The target is a GAF domain-containing protein from an unclassified Variovorax.

Target sequence: MGLPRTLQTLSSILDAEGPSNGLAFLNEGVLHRYSAIYRLSGLTLKNVLLHDKAGKLRPEYLAAIPFDSSYCQFVVRDGQFRTDNSAADTRLRGYSYPSIALSYHSVPILNPSGEIWGTLSHFDTAALPLPDDEFALLKGAAPLLASFLVEP

Starting nanobody, numbered sequentially along the chain: QVQLQESGGGLVQAGGSLRLSCAASGTLRIVFLMGWYRQAPGKERELVAGISSGGRTDYADSVKGRFTISRDNAKNTVYLQMNSLKPEDTAVYYCAVEILSLRRVGKSNIYWGQGTQVTVSS

Structure prediction before any mutation:
């Protein structure tokens, strides 16, 4: 019997235990191996936090990702981005993206001026769906995490 | 704002070649997609070729093997090399540039050039 999957529960975890444990809570409810926070610094996505369900050391290729070969391009263009299987996603034809991550569901983290600071995502090398309720939780989670990560 | 400067059109005999260029200038944050469209008299505007910031290309079937798109990211300029031109290629060619906004996520703008005439005589 897990904790309720609500923003109130997430907020309590963030206040008591910090953003790493908040990210772990978000990951517990989904099949995806990774949940991550990336910061857009210049034109590079730099990993700020990673939860790995398998508990392994972060692979080097997840440490930094160029913007123009990242899924963040589509988050910026569309306001969010979801794919259960990028290999089968015809919307991605003609674009560069990290094809090793077949599933990716992400929302922007914004600074107080409304400019993109980074992304909050669930992703996996396997093709996996994300339930709509968990994506809604992810969308609500981004501003809560922003208050811990983004300087005023 | 964003300005597009197109060049390279003109009159050419069938079988000939032309090279179009389009330089984007102004407030350029992230130039995401650059491309060329064309519109012949009485027809709808159609995609000719596109190239993403990462260099992936897409071509209309009617120009594959004859046209090559490329871009210079440092100059924010896109080029269309048109070989083996046919009278059916006669059209006004428009440069198009999509620019992403980091300030307003979920909003992007497509900017269009004024168009350059390409006429291929038989």
């Amino acid at each position: 019997m897990g904790l309720p999957r609500t923003l109130q529960t997430l907020s309590s975890i963030l206040d008591a235990e910090g953003p790493s444990n908040g990210l772990a809570f978000l990951n517990e409810g989904v099949l995806h191996r990774y949940s991550a926070i990336y910061r857009l610094s210049g034109l590079t996505l730099k990993n700020v936090l990673l939860h790995d369900k398998a508990g392994k050391l972060r692979p080097e290729y997840l440490a930094a990702i160029p913007f123009d070969s990242s899924y963040c391009q589509f988050v910026v263009r569309d306001g969010q981005f979801r794919t259960d299987n990028s290999a089968a996603d015809t919307r991605l034809r003609g674009y560069s993206y990290p094809s090793i991550a077949l599933s990716y569901h992400s929302v922007p983290i914004l600074n107080p001026s409304g400019e993109i600071w980074g992304t909050l995502s669930h992703f996996d090398t396997a093709a996996l769906p994300l339930p709509d309720d968990e994506f809604a939780l992810l969308k609500g989670a981004a501003p809560l995490l922003a208050s811990f990560l983004v300087e005023p | 704002q964003v300005q597009l400067q197109e060049s390279g059109g003109g009159l050419v005999q069938a079988g000939g070649s032309l090279r179009l260029s389009c330089a984007a200038s102004g407030t350029l944050r992230i130039v995401f997609l650059m491309g060329w469209y064309r519109q012949a008299p009485g027809k709808e505007r159609e995609l000719v070729a596109g190239i993403s910031s990462g260099g992936r290309t897409d071509y209309a079937d009617s120009v594959k093997g004859r046209f090559t798109i490329s871009r210079d990211n440092a100059k924010n300029t896109v080029y269309l090399q048109m070989n083996s031109l046919k009278p059916e290629d006669t059209a006004v060619y428009y440069c198009a540039v999509e620019i992403l906004s980091l300030r307003r996520v979920g909003k992007s703008n497509i900017y269009w050039g004024q168009g350059t005439q390409v006429t291929v005589s038989s």

All structures and binding effects described here are computed predictions, not measurements.

## Trial 1: positions 32 and 106

Phe32→Gln + Gly106→Ala makes the nanobody far less likely to bind, by the model, so the starting design remains the running best. Binder Phe32 in CDR1 lies against target Gln73, Phe74 and Tyr95, while binder Gly106 in CDR3 forms a backbone hydrogen bond with target Val76. The variant cannot be placed reliably. Lost aromatic packing or crowding at that bond could be responsible.

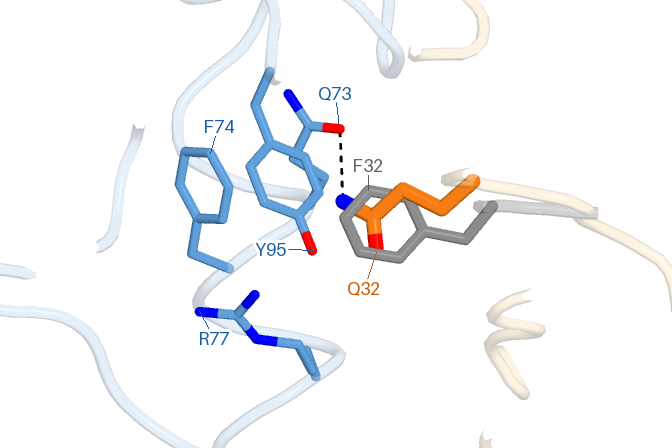
Phe32→Gln near target Gln73, Phe74, Arg77 and Tyr95, with the old side chain gray, the new one orange and target residues blue. Only one of the repeated predictions is pictured each time, with dashes for its possible hydrogen bonds; the discussion ignores those that don't recur across predictions.

## Trial 2: positions 54 and 106

With Gly54→Asn + Gly106→Gln, predicted binding is sharply reduced, and both edits are dropped. Binder Gly54 in CDR2 only grazes target Asp68 and Ser96. The new contacts are uncertain, but a side chain at binder position 106 may obstruct the close approach to the target helix carrying Val76.

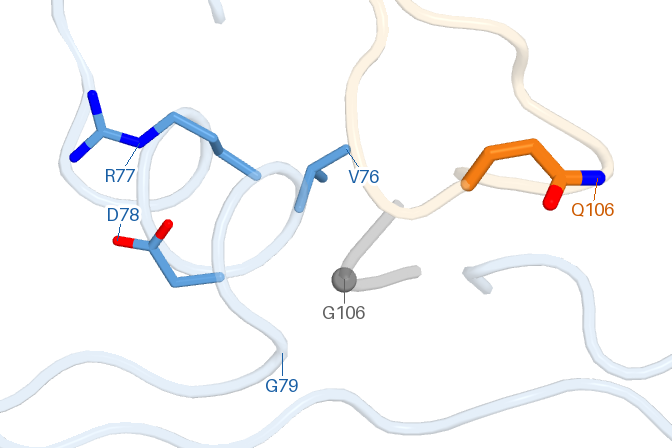
Gly106→Gln, overlaid on the earlier pose, beside target Val76, Arg77, Asp78 and Gly79.

## Trial 3: positions 30 and 100

Ile30→Asn + Leu100→Ile greatly reduces predicted binding and is set aside. Binder Ile30 in CDR1 rests on target Leu43 and Phe67, and binder Leu100 in CDR3 on target Phe67, Val76 and Arg77. No dependable pose emerges. Asparagine may be too polar for this patch, and isoleucine, which branches nearer the backbone than leucine, may fit poorly.

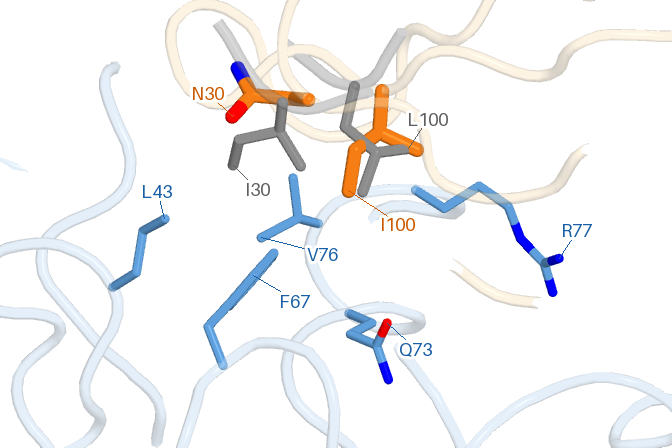
Leu100→Ile and Ile30→Asn with target Leu43, Phe67, Gln73, Val76 and Arg77.

## Trial 4: positions 100 and 102

After Leu100→Asp + Leu102→Phe, the model finds binding much less likely, and the running best stands. Binder Leu102 in CDR3 contacts target Leu40, Val76 and Ile116, and its backbone hydrogen-bonds to the last of these. The variant's position is unresolved. Aspartate would put a charge against target Phe67 and Val76, probably at a cost, and phenylalanine may be too bulky.

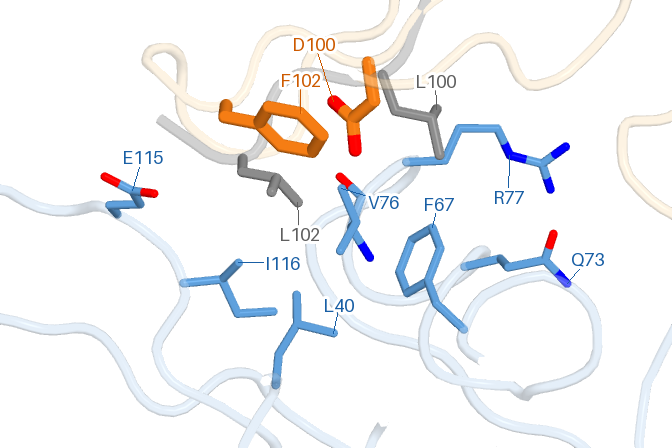
Leu102→Phe and Leu100→Asp, overlaid on the earlier pose, near target Leu40, Phe67, Val76, Arg77 and Ile116.

## Trial 5: positions 56 and 101

Arg56→Leu + Ser101→Tyr is discarded after a large reduction in predicted binding. Binder Arg56 in CDR2 lies along target Tyr95 and Ser96 and hydrogen-bonds to the Tyr95 backbone. Binder Ser101 in CDR3 merely brushes target Val76. With no trustworthy pose, either the loss of a long, basic side chain or the added tyrosine ring could be the cause.

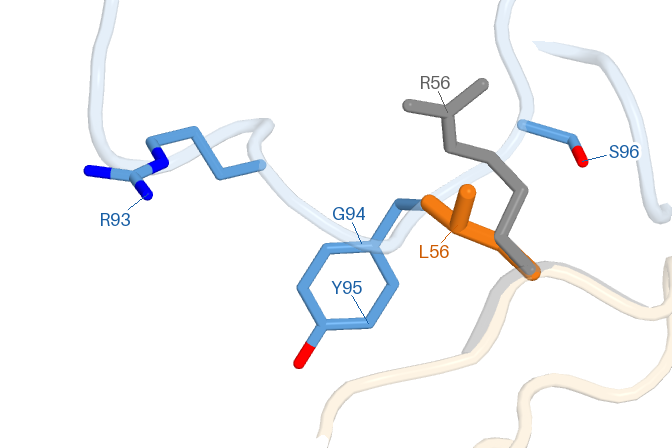
Arg56→Leu, overlaid on the earlier pose, beside target Arg93, Gly94, Tyr95 and Ser96.

## Trial 6: positions 52 and 106

Ser52→Thr + Gly106→Arg leaves the design far less likely to bind, by the model, and is not kept. Binder Ser52 in CDR2 sits at the edge of the target's Gly94–Ser96 loop. The variant has no settled pose. Alanine, glutamine and arginine at binder position 106 all accompany large losses, suggesting a need for glycine, although none is tested alone.

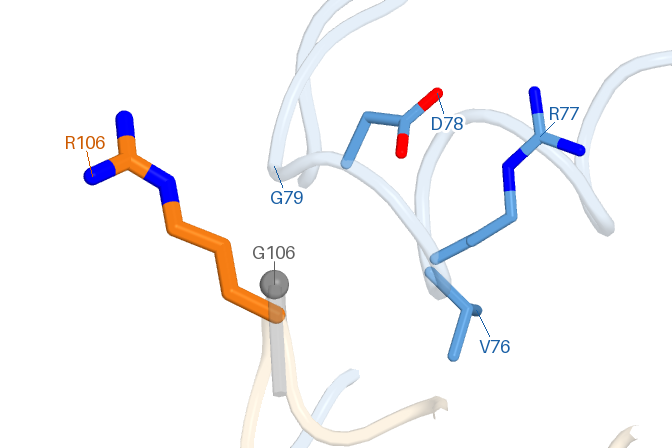
Gly106→Arg beside target Val76, Arg77, Asp78 and Gly79.

## Trial 7: positions 52 and 100

Predicted binding is heavily reduced by Ser52→Gly + Leu100→Phe, so neither edit is retained. The resulting interface is uncertain. Glycine removes a hydroxyl and may loosen CDR2. Phenylalanine stays hydrophobic, but its rigid ring may not fit leucine's place among target Phe67, Val76 and Arg77.

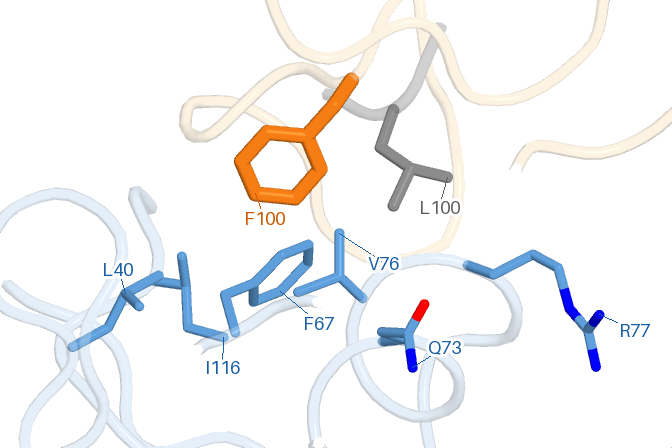
Leu100→Phe with target Leu40, Phe67, Gln73, Val76, Arg77 and Ile116.

## Trial 8: positions 54 and 105

For Gly54→Gln + Val105→Thr, predicted binding is greatly reduced, and the running best is unchanged. Binder Val105 in CDR3 nestles among target Val76, Gly79, Pro108 and Ile116. Threonine has a similar shape but would bring a hydroxyl into this nonpolar site. The model cannot position the variant, and losing the CDR2 glycine may also matter.

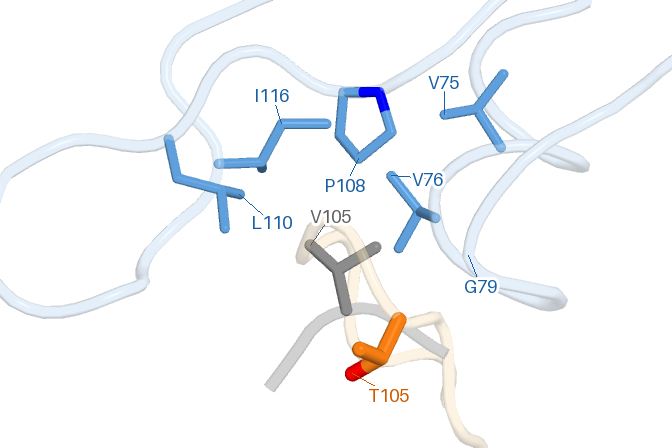
Val105→Thr, overlaid on the earlier pose, among target Val75, Val76, Gly79, Pro108, Leu110 and Ile116.

## Trial 9: positions 100 and 108

Leu100→Phe + Ser108→Thr makes binding much less likely in the model and is abandoned. Binder Ser108 in CDR3 has only marginal contact with target Arg77, and the variant yields no reliable pose. Isoleucine, aspartate and phenylalanine at binder position 100 all appear in sharply weaker predictions, so leucine's shape probably matters as well as its hydrophobicity.

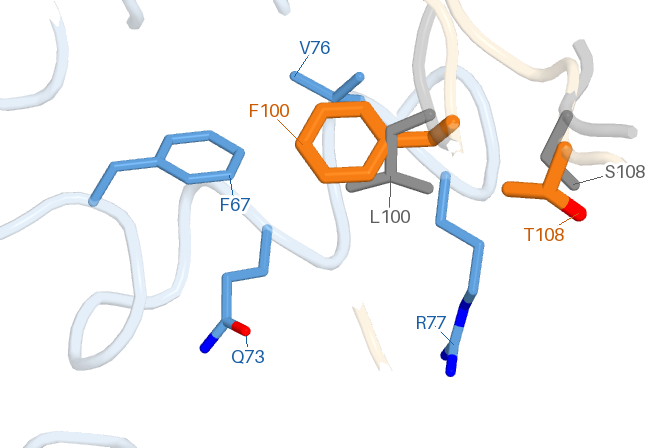
Leu100→Phe and Ser108→Thr near target Phe67, Gln73, Val76 and Arg77.

## Trial 10: positions 30 and 110

Ile30→Asn + Ile110→Asp brings a large reduction in predicted binding, leaving the starting design as the running best. Binder Ile110 in CDR3 makes no lasting target contact, though a charge there could disturb the loop. The pose is undetermined. As in trial 3, asparagine may be a poor partner for target Leu43 and Phe67.

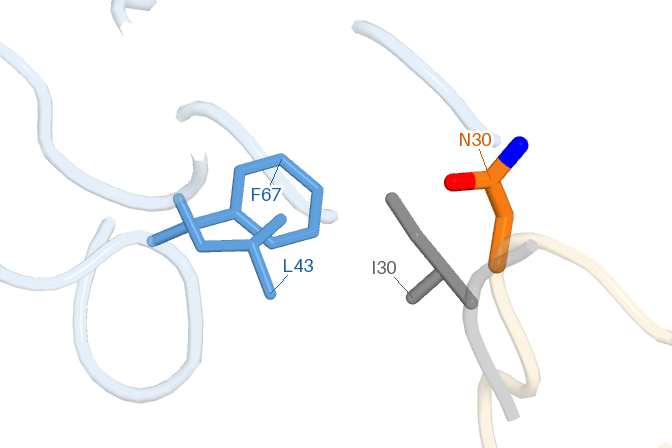
Ile30→Asn, overlaid on the earlier pose, beside target Leu43 and Phe67.

## Trial 11: positions 30 and 33

With Ile30→Phe + Leu33→Phe, predicted binding is improved, and the variant becomes the running best. Binder Phe30 keeps the contacts with target Leu43 and Phe67 and also reaches Asp68, consistent with a patch that suits a large hydrophobic group. Binder Phe33 in CDR1, like the leucine before it, only skims target Tyr95.

Elsewhere, binder Ser52 settles against target Tyr95 and binder Asp58 against target Arg93. Binder Leu102 gains target Phe67 but loses Leu40 and Ile116, including the backbone hydrogen bond. The improvement cannot be assigned to either edit alone.

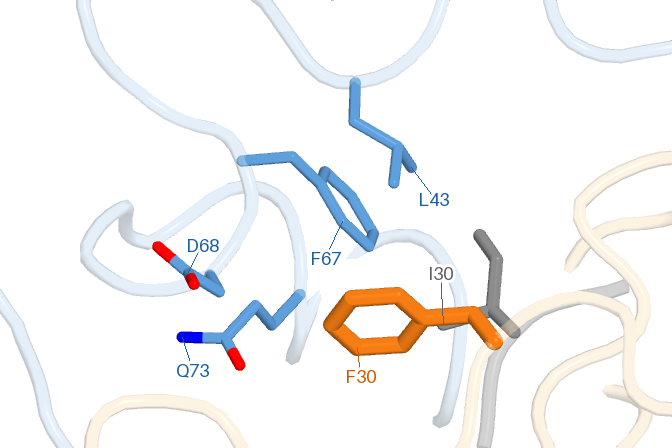
Ile30→Phe with target Leu43, Phe67, Asp68 and Gln73.

## Trial 12: positions 58 and 99

Asp58→Ser + Ile99→Glu makes the design more likely to bind, by the model, and both edits are carried forward. Binder position 58 in CDR2 gives up its contact with target Arg93 and now just grazes Gly94. Binder position 99 in CDR3 has no stable target contact before or after. These contacts do not explain the gain.

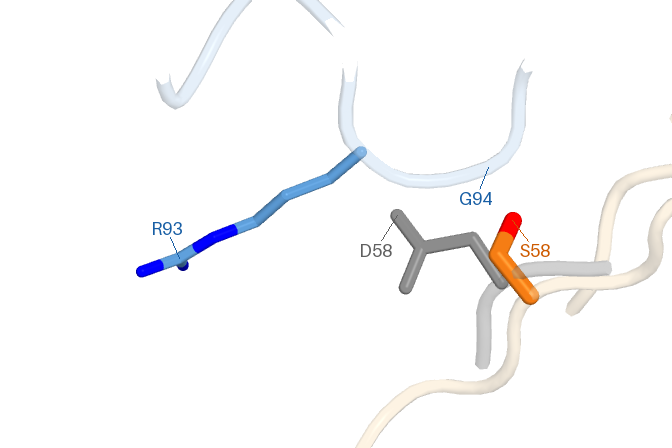
Asp58→Ser near target Arg93 and Gly94.

## Trial 13: positions 58 and 103

Under Ser58→Leu + Arg103→His, predicted binding is strongly reduced, and the trial 12 design stays the running best. In that design, binder Arg103 in CDR3 lies against target Glu115 and shares a backbone hydrogen bond with target Ile116. The variant cannot be placed with confidence. Histidine, shorter and mostly neutral, may suit the glutamate less well, and leucine may crowd the target's Gly94 loop.

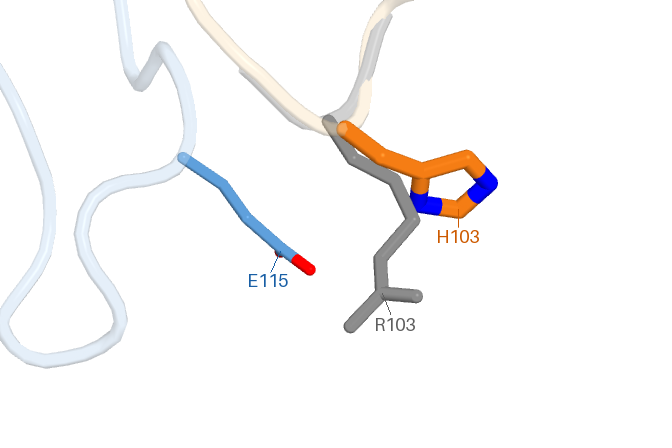
Arg103→His beside target Glu115.

## Trial 14: positions 56 and 101

Arg56→Lys + Ser101→Asn improves predicted binding and gives a new running best. Binder Lys56 keeps arginine's contacts with target Gly94 and Tyr95 but not Ser96, and binder Asn101 still only brushes target Val76. Binder Leu102 gains contact with target Val76, while binder Arg103 loses its backbone bond to target Ile116.

The source of the gain is unclear. Unlike trial 5, this pair keeps binder position 56 long and basic and position 101 small and polar, which may be why it is tolerated.

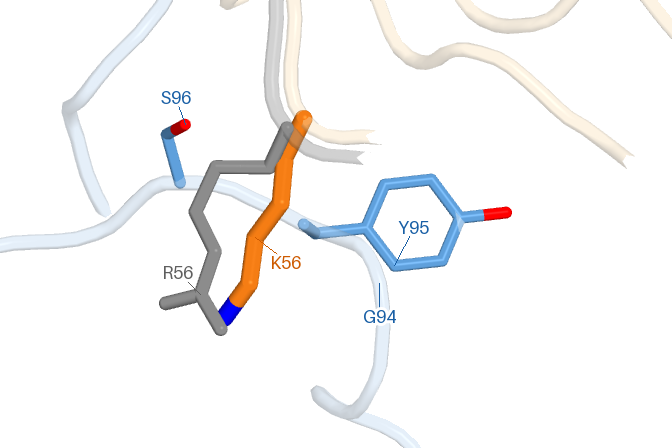
Arg56→Lys beside target Gly94, Tyr95 and Ser96.

## Trial 15: positions 53 and 108

Ser53→Thr + Ser108→Tyr greatly reduces predicted binding and is not adopted. Binder Ser53 in CDR2 hydrogen-bonds to target Gln73, whereas threonine makes only faint contact with Asp68 and Gln73. Binder Ser52 also loses its hydrogen bond to the target Gly94 backbone. Binder Tyr108 now leans on target Arg77, and binder Phe33 on target Tyr95, but this packing apparently does not offset the lost bonds.

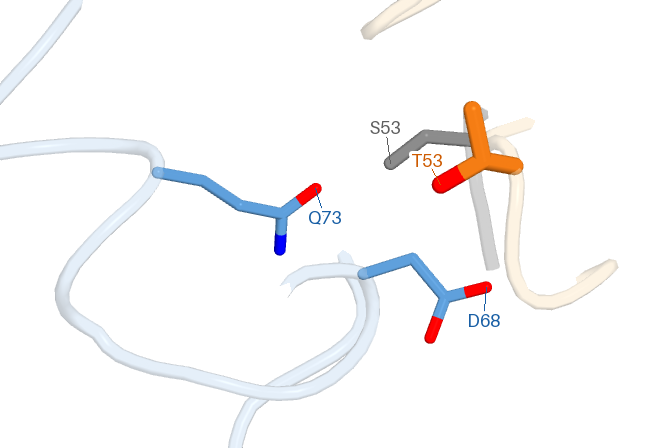
Ser53→Thr near target Asp68 and Gln73.

## Trial 16: positions 53 and 103

With Ser53→Val + Arg103→Leu, the model rates binding as far less likely, and the running best is retained. Valine cannot reproduce binder Ser53's hydrogen bond to target Gln73, and leucine cannot form binder Arg103's salt bridge with target Glu115. No credible pose results, and either loss could account for the outcome.

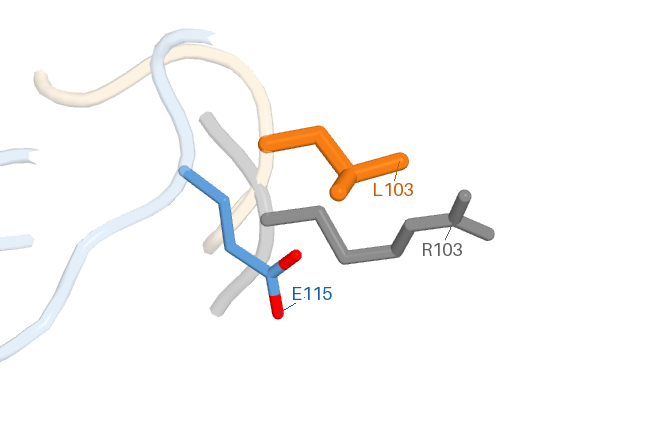
Arg103→Leu beside target Glu115.

## The resulting design

The best design comes from trial 14 and carries Ile30→Phe + Leu33→Phe + Arg56→Lys + Asp58→Ser + Ile99→Glu + Ser101→Asn. Its predicted binding is greatly improved over the start, and its interface is modelled with confidence.

Final sequence: QVQLQESGGGLVQAGGSLRLSCAASGTLRFVFFMGWYRQAPGKERELVAGISSGGKTSYADSVKGRFTISRDNAKNTVYLQMNSLKPEDTAVYYCAVEELNLRRVGKSNIYWGQGTQVTVSS

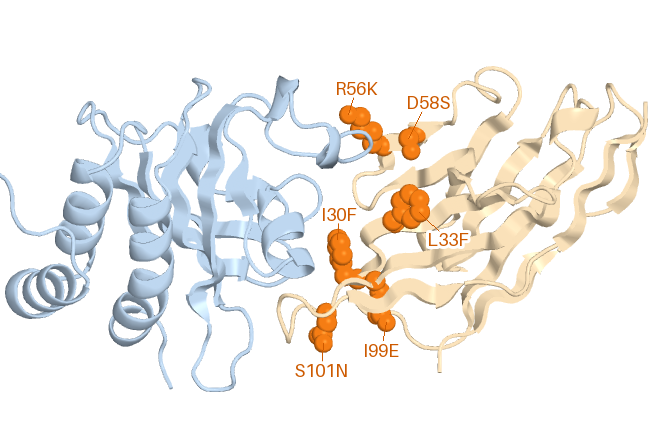
The final complex, with the target pale blue, the binder pale orange and side chains that differ from the start as orange spheres.

## What the predictions favor

Because every trial pairs its edits, preferences at single positions are inferences. The predictions favor hydrophobic cover around target Phe67 and the Gln73–Asp78 helix. Binder Phe30 covers target Leu43 and Phe67, and binder Phe32 meets target Phe74 and Tyr95. Binder leucines at 100 and 102 share target Phe67 and Val76, while binder Val105 fills the site lined by target Val76, Pro108, Leu110 and Ile116. Glycine is favored at binder position 106, where the backbone bonds to target Val76.

Around this core, the model favors binder serines at 52 and 53 for hydrogen bonds to target Gly94 and Gln73, a long basic residue at binder position 56 along target Tyr95, and binder Arg103 opposite target Glu115.

The predictions argue against polar replacements at binder positions 30, 32, 100 and 105, reshaping either CDR3 leucine, adding side chains at 54 or 106, and β-branched residues at 52 or 53. They also disfavor large hydrophobic or aromatic residues at binder positions 58 and 101, and removing the positive charge at 56 or 103.